# Mutating a minibinder against a 2Fe-2S ferredoxin domain

The target was a 2Fe-2S ferredoxin-type domain-containing protein from Gammaproteobacteria, possibly just one domain of it.

Target sequence: MRFAESGIAASVALGSNLNEAALEVGVHIPKVCGIGICGACRVQLVSGSVNMMHNGGISDEEIAKGYVLSCCSEVTGDLEVEC

Starting 94-residue minibinder: SESEMVERIREAIKKFDPEDARRAIKKLDEMAEEAAGVESADDFERFQNSEAFKEFLRLAAELFKKNGPNSKKAGELRDAMMDLFMSIERRAHN

Predicted structure:
Amino acid sequence: MRFAESGIAASVALGSNLNEAALEVGVHIPKVCGIGICGACRVQLVSGSVNMMHNGGISDEEIAKGYVLSCCSEVTGDLEVEC
Amino acid sequence: SESEMVERIREAIKKFDPEDARRAIKKLDEMAEEAAGVESADDFERFQNSEAFKEFLRLAAELFKKNGPNSKKAGELRDAMMDLFMSIERRAHN
């Protein structure tokens, strides 16, 4: 897993929560509701994908642009985040 | 200001069904009162677990579900909520 803006790279277990994984390596992504409603945890993927379960906090258009809600996203493989 | 962000949320909610909007605005006002006291990470954690915050979120999720998260009014409400919550979170983080 790689954070493009901070330049941090880390190994993360598959199925890990993306927001928590970022925090563990010193990358701050806001988290407010934690359940995919408020949108505060939104980040953009440079590459890769996640398993995301949200409750209306993101639109299909945003998903098509590579946005994910990190608080309710599970790592499914290698990815790079615009953070 | 955060009071302006709360007003933006209120105006976005008013575009929904009048009954749903009335309930959500009541909870918005209750949540905003709780949010005004957030100054630290410990305060923020208490806010995240507060009934006022949880109830507002539940009503917002219901609005998204009934109207579709892809609708323009859902997007406007979501954007307004995100601005306020990010401001509170930043304030709590110093």

The target's site was mostly loop: a largely hydrophobic stretch including Val32, Cys33, Ile37 and Cys38, and a glycine-rich stretch leading to acidic Asp60 and Glu62. The binder faced it with helices 3, 4 and 5 and a loop.

Nothing was measured at the bench; all structures and binding effects were computed. Each mutant was made from the best design so far, and only improvements were carried forward.

## Phe44Val and Arg78His

It seemed from the prediction that Phe44Val with Arg78His left affinity far lower. Binder Phe44 had rested on target Val32, and binder Arg78 had hydrogen-bonded to the target's Gly56 backbone. The shorter replacements may have reached neither, but the mutant could not be placed reliably.

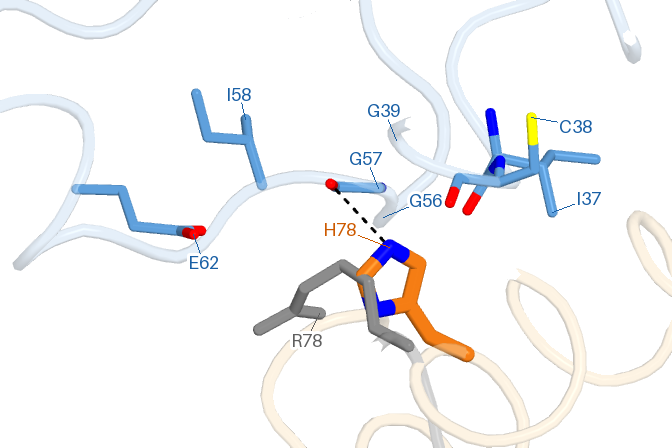
Arg78His, with the old side chain gray, the new one orange, and target residues including Gly56, Gly57 and Ile58 blue. Dashes in these pictures mark polar contacts in a single prediction; some don't hold up in repeat predictions, and the text doesn't count them.

## Phe53Leu and Leu57Val

The Phe53Leu, Leu57Val mutant was predicted to bind about the same, and was not kept. The new leucine held target Val32 but lost Cys33, while the valine still touched target Cys33 and Ile37. Smaller hydrophobic residues apparently covered this patch adequately.

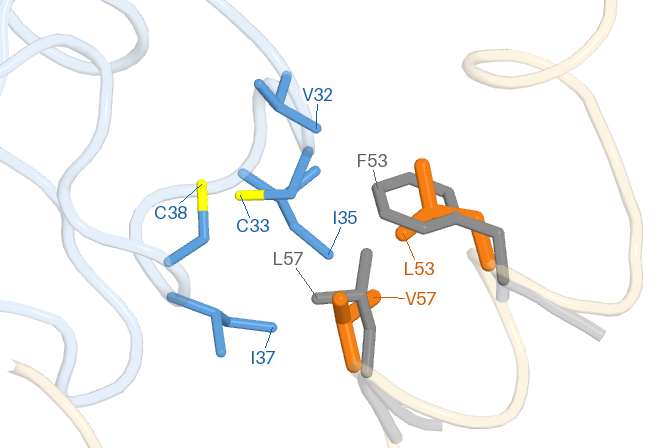
Phe53Leu and Leu57Val beside target Val32, Cys33 and Ile37.

## Phe44Trp, Phe53Leu, Leu57Ile and Arg78Met

Computed affinity after Phe44Trp, Phe53Leu, Leu57Ile and Arg78Met fell far below that of the best design so far. No trustworthy complex emerged. Methionine cannot replace arginine's hydrogen bond to target Gly56, though the reshaped packing around target Val32 could also have mattered.

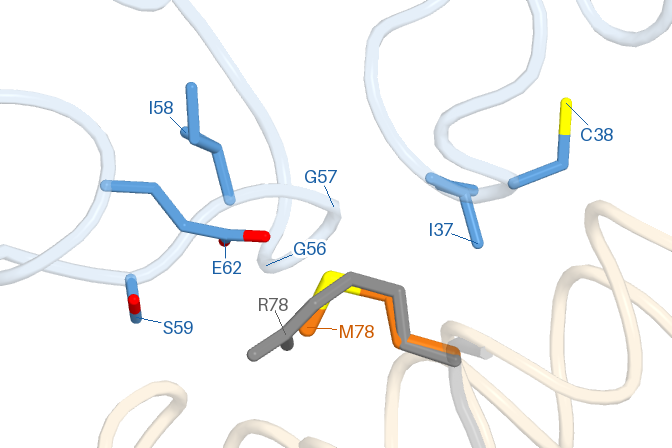
Arg78Met, laid onto the earlier design's pose, near target Gly56, Gly57 and Ile58.

## Phe53Glu and Met82Ala

Phe53Glu with Met82Ala appeared to lower modelled affinity. The phenylalanine had covered target Val32 and Cys33, and the methionine target Gly39 and Ala40. Their replacements only grazed these residues, suggesting a cost in hydrophobic packing.

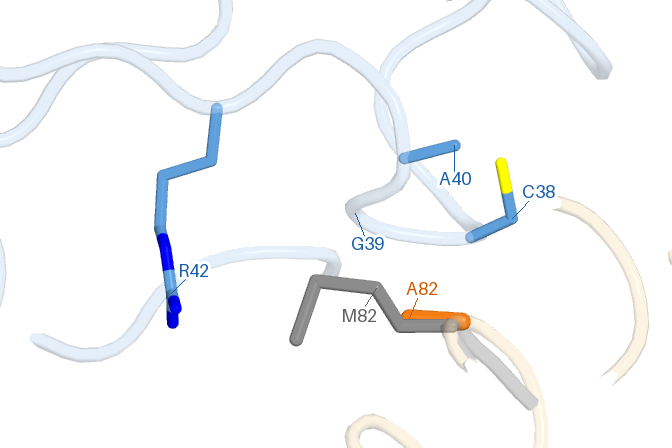
Met82Ala beside target Cys38, Gly39 and Ala40.

## Asn70Gln

For Asn70Gln, the prediction was weaker binding. The asparagine had hydrogen-bonded to both backbone and side chain of target Asp60, whereas glutamine merely leaned on target Ser59. One extra methylene probably put the amide out of register.

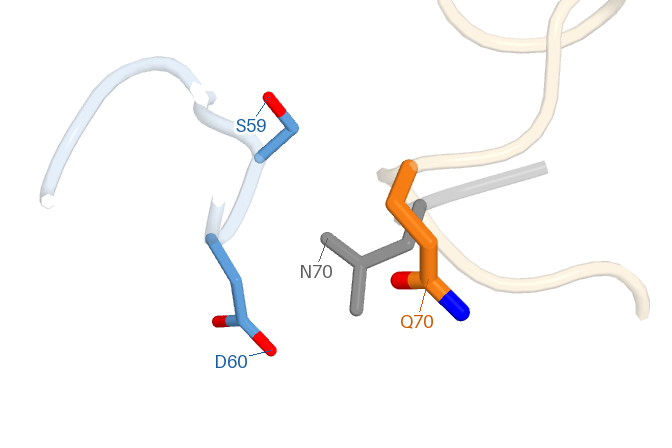
Asn70Gln with target Ser59 and Asp60.

## Ala61Lys

Predicted affinity rose after Ala61Lys, making this the best design so far. The lysine, on helix 4, kept alanine's contact with target Ile37 and also reached target Asn55. Its length plausibly let it bridge the site's two stretches.

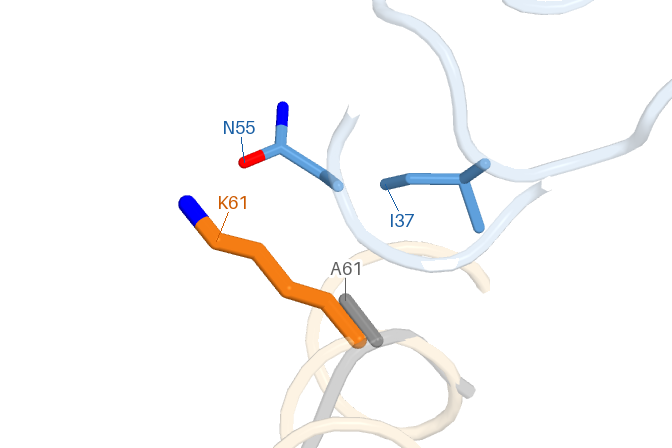
Ala61Lys with target Ile37 and Asn55.

## Gln48Asn and Phe53Tyr

Gln48Asn with Phe53Tyr seemed to leave computed affinity lower. The glutamine had hydrogen-bonded to the backbone of target Lys31 and Val32, but asparagine hardly reached Val32. Tyrosine traded packing on target Val32 and Cys33 for backbone hydrogen bonds, which apparently did not offset the losses.

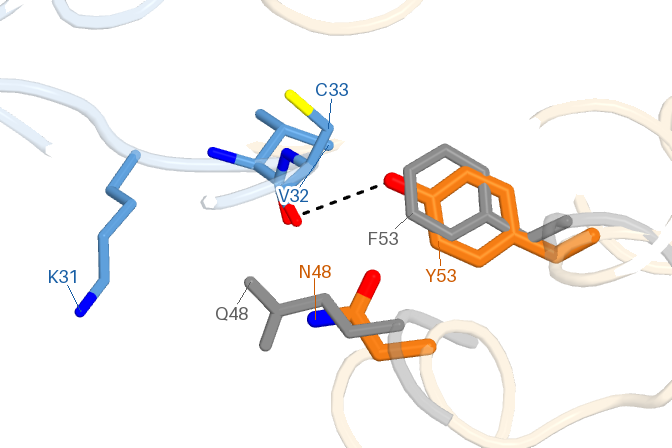
Gln48Asn and Phe53Tyr near target Lys31, Val32 and Cys33.

## Leu57Gln and Phe85Tyr

The Leu57Gln, Phe85Tyr mutant was expected to bind worse. Glutamine kept leucine's contacts and added a hydrogen bond to the target's Cys33 backbone, while tyrosine stayed on target Val32 and Cys38. Burying polar groups here may have cost more than that bond repaid.

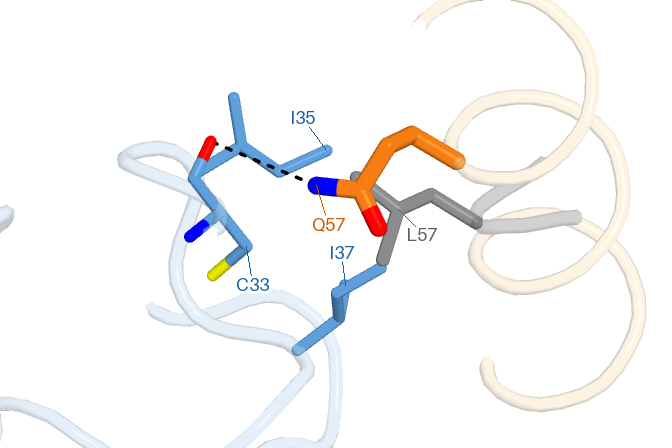
Leu57Gln beside target Cys33, Ile35 and Ile37.

## Met81Leu and Phe85Trp

Against the best design so far, modelled affinity decreased after Met81Leu and Phe85Trp. Leucine lost methionine's contact with target Cys38. Tryptophan spread onto target Cys33 and Ile37, but binder Lys61 left Ile37 and binder Arg78 lost a salt bridge to target Glu62, so the bulkier ring may have displaced other contacts.

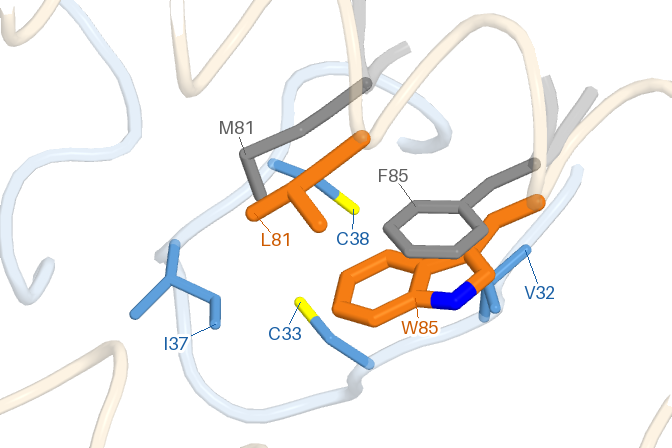
Met81Leu and Phe85Trp near target Val32, Cys33, Ile37 and Cys38.

## Lys27Val and Phe64Tyr

Lys27Val with Phe64Tyr appeared to raise predicted affinity, and both were kept. Tyrosine preserved the ring's packing on target Ile37 and Gly56 and added a hydrogen bond to that isoleucine's backbone. This was a plausible gain, although binder position 27, without a lasting target contact, could have helped indirectly.

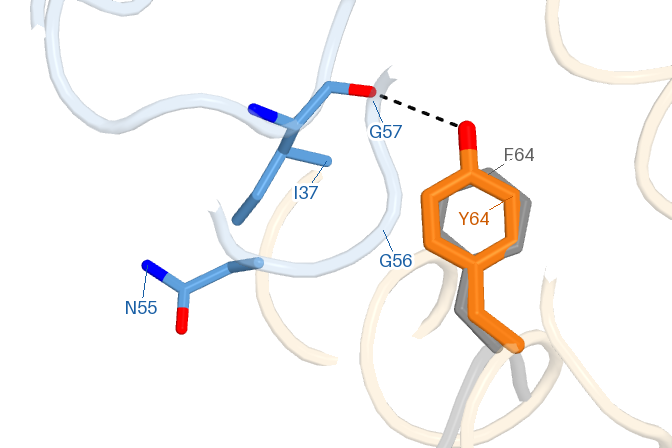
Phe64Tyr with target Ile37 and Gly56.

## Gln48Arg and Arg78Tyr

With Gln48Arg and Arg78Tyr, the computed result was poorer binding. The new arginine retained the bond to the target's Val32 backbone. Tyrosine gave up the hydrogen bond to target Gly56 for others to Ser59 and Glu62, perhaps an unequal exchange.

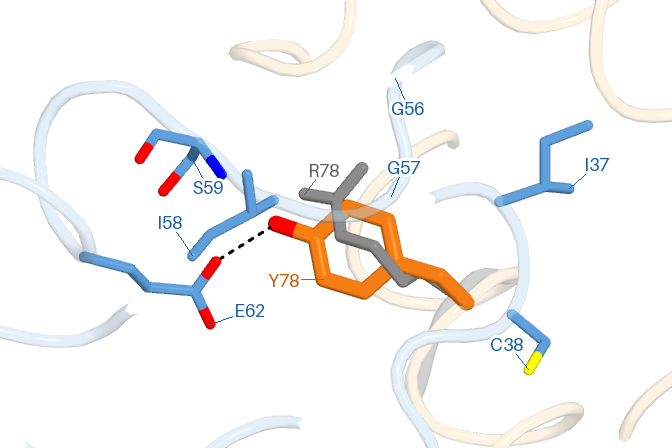
Arg78Tyr near target Gly56, Ser59 and Glu62.

## Gln48Asn and Glu89Asp

Predicted affinity dropped following Gln48Asn and Glu89Asp. Both shorter residues kept their hydrogen bonds, to target Val32 and His28 respectively. Only the glutamate's packing on target Val32 disappeared, so the contacts explained little.

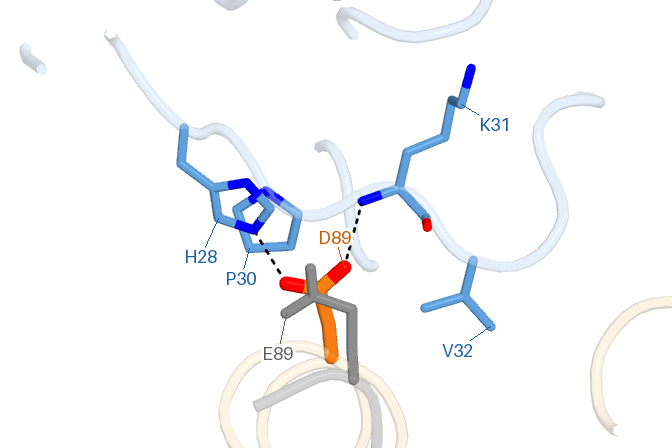
Glu89Asp with target His28, Pro30 and Val32.

## Phe44Ile, Lys61Ser, Tyr64Leu and Met82Ser

Together, Phe44Ile, Lys61Ser, Tyr64Leu and Met82Ser seemed to leave modelled affinity far lower. Isoleucine lost target Val32, leucine lost target Ile37, and binder Arg78 lost its bond to target Gly56. The serines made new hydrogen bonds to the target backbone, apparently too little compensation.

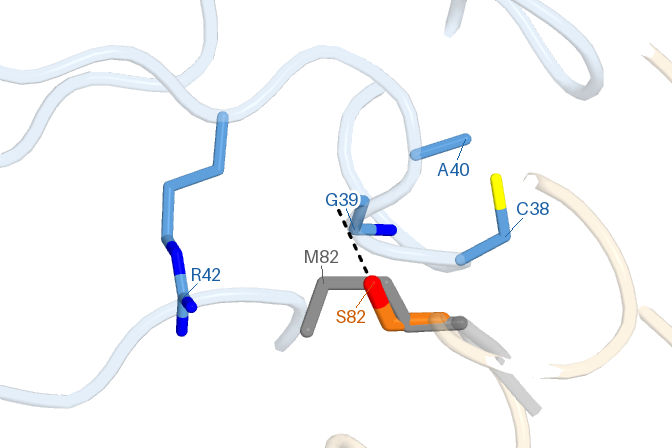
Met82Ser beside target Cys38 and Gly39.

## Arg78Asn

The Arg78Asn mutant was predicted to bind less well. Asparagine hydrogen-bonded to the backbone of target Ile37 and Gly57, but lost arginine's bond to target Gly56 and its packing on Ile58. As a lone mutation, it suggested that arginine's reach or charge mattered.

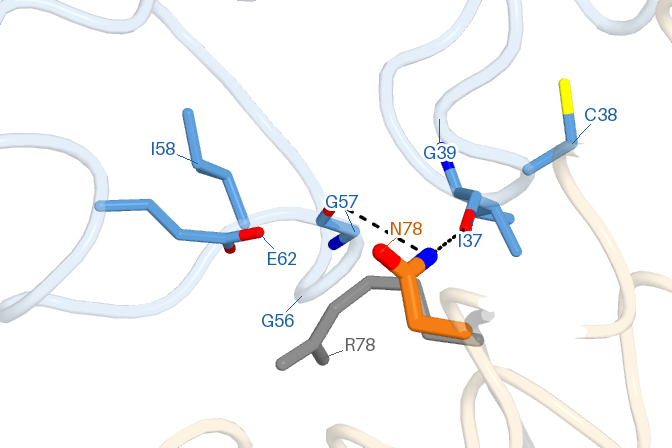
Arg78Asn near target Ile37, Gly56, Gly57 and Ile58.

## Lys61Gln, Asn70Gln, Arg78Met and Met81Tyr

Computed affinity fell steeply after Lys61Gln, Asn70Gln, Arg78Met and Met81Tyr. There was no dependable complex to inspect. The original residues had engaged target Asn55, Asp60, Gly56 and Cys38 respectively, so several anchors may have failed together.

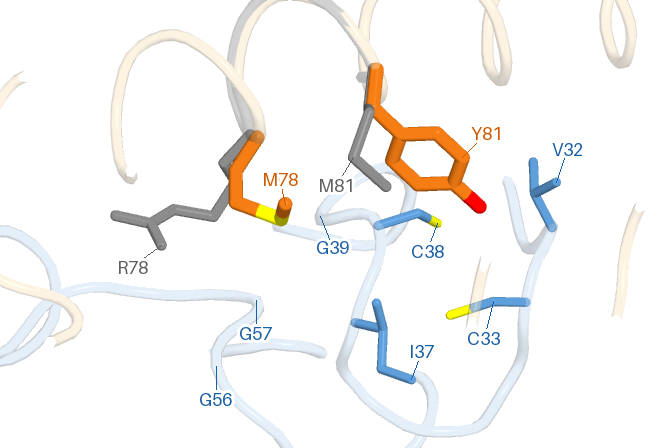
Arg78Met and Met81Tyr, laid onto the earlier design's pose, near target Ile37, Cys38 and Gly56.

## Phe53Leu, Met81Phe, Met82Ile and Glu89Gly

Phe53Leu, Met81Phe, Met82Ile and Glu89Gly appeared to cut predicted affinity sharply, leaving the binding mode uncertain. Phe53Leu had been tolerated alongside Leu57Val, so suspicion fell on the helix 5 mutations, whose original residues had met target Cys38, Gly39 and His28.

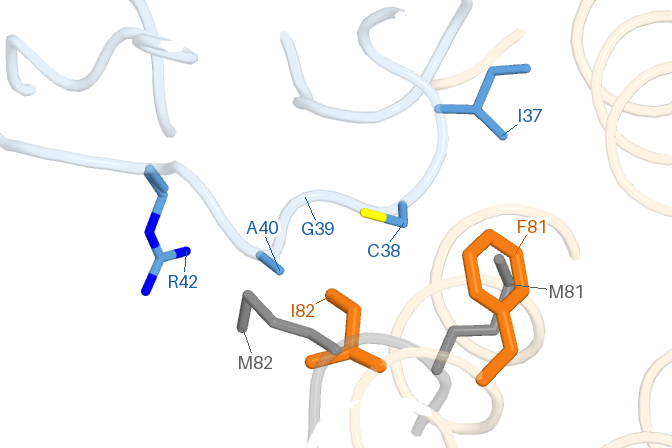
Met81Phe and Met82Ile near target Cys38, Gly39 and Ala40.

## Ala60Arg

Ala60Arg alone was modelled as binding far worse. The alanine, on helix 4, had just brushed target Ile37, and the mutant had no convincing placement. There was probably no room for a long, charged side chain.

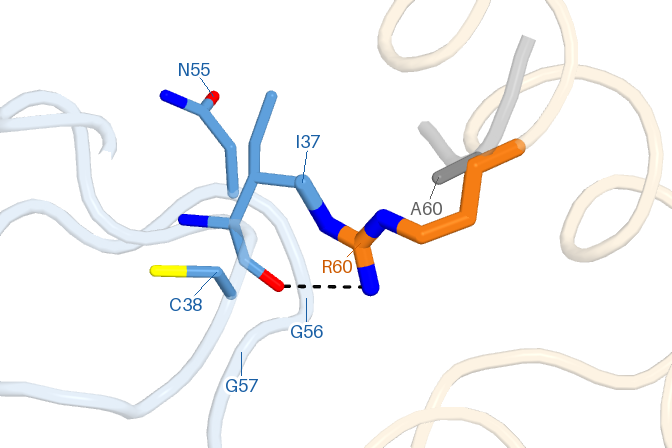
Ala60Arg near target Ile37, Cys38 and Gly56.

## Leu57Met and Met82Arg

Relative to the best design so far, predicted affinity increased with Leu57Met and Met82Arg, and both were carried forward. The new methionine extended leucine's packing to target Cys38. The arginine stayed on target Gly39, hydrogen-bonded to its backbone and formed a salt bridge with target Glu62. These gains presumably outweighed repulsion from nearby target Arg42.

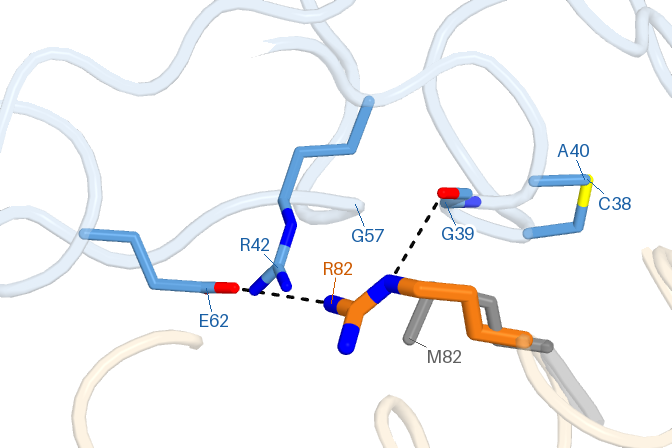
Met82Arg with target Gly39, Arg42 and Glu62.

## Ala41Val, Pro69Lys, Asn70Asp and Glu89Asp

Ala41Val, Pro69Lys, Asn70Asp and Glu89Asp seemed to leave computed affinity higher, and all were kept. Where proline had skimmed the surface, lysine lay against target His54 and Gly56, bonded to the target's Ile58 backbone and formed a salt bridge with target Asp60. Binder Asp70 kept the bond to that aspartate's backbone despite their like charges, but lost the side-chain bond. Binder Asp89 lost target Val32, and binder Val41 made no lasting contact. The lysine looked the likeliest contributor, but was never tested alone.

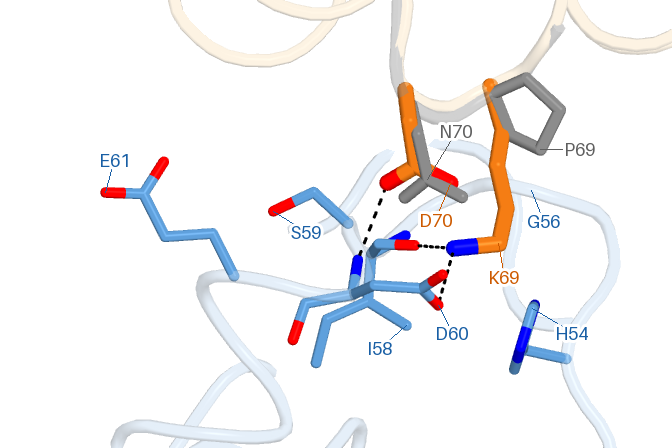
Pro69Lys and Asn70Asp near target His54, Ile58, Ser59 and Asp60.

## The final design

The best design overall, predicted to bind far better than the start, carried Lys27Val, Ala41Val, Leu57Met, Ala61Lys, Phe64Tyr, Pro69Lys, Asn70Asp, Met82Arg and Glu89Asp. Its interface was modelled with confidence.

Final sequence: SESEMVERIREAIKKFDPEDARRAIKVLDEMAEEAAGVESVDDFERFQNSEAFKEFMRLAKELYKKNGKDSKKAGELRDAMRDLFMSIDRRAHN

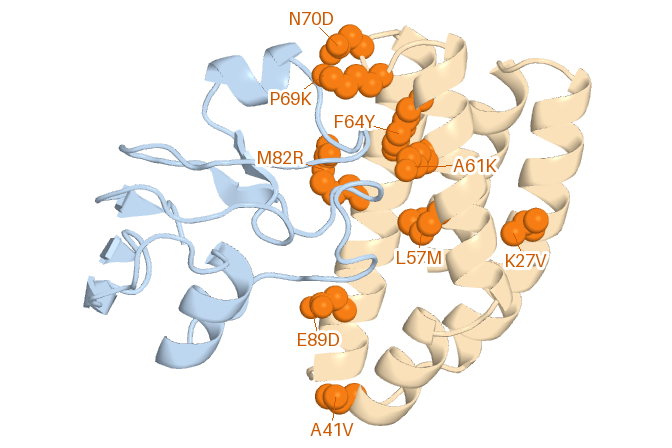
The whole final complex, with the target pale blue, the binder pale orange and side chains that differ from the start as orange spheres.

## What this target wants from a binder

Over the target's Val32, Cys33, Ile37 and Cys38, the predictions favored hydrophobic cover from binder Phe44, Phe53, Met57 and Phe85, with smaller nonpolar residues tolerated at 53 and 57. They favored side chains able to hydrogen-bond to exposed loop backbone, as binder Gln48, Tyr64 and Arg78 did. Toward the target's stretch from Asn55 to Glu62, they favored long basic residues at binder positions 61, 69, 78 and 82, with a short asparagine or aspartate at 70. An acidic residue at binder position 89 held target His28.

The predictions argued against replacing binder Arg78, lengthening position 70 or putting arginine at 60. Less certainly, because the mutations came in groups, they also disfavored changing binder Phe44, Gln48 or Met81, shrinking position 82, and putting polar groups on the hydrophobic patch. New hydrogen bonds seemed to help mainly when the existing packing survived.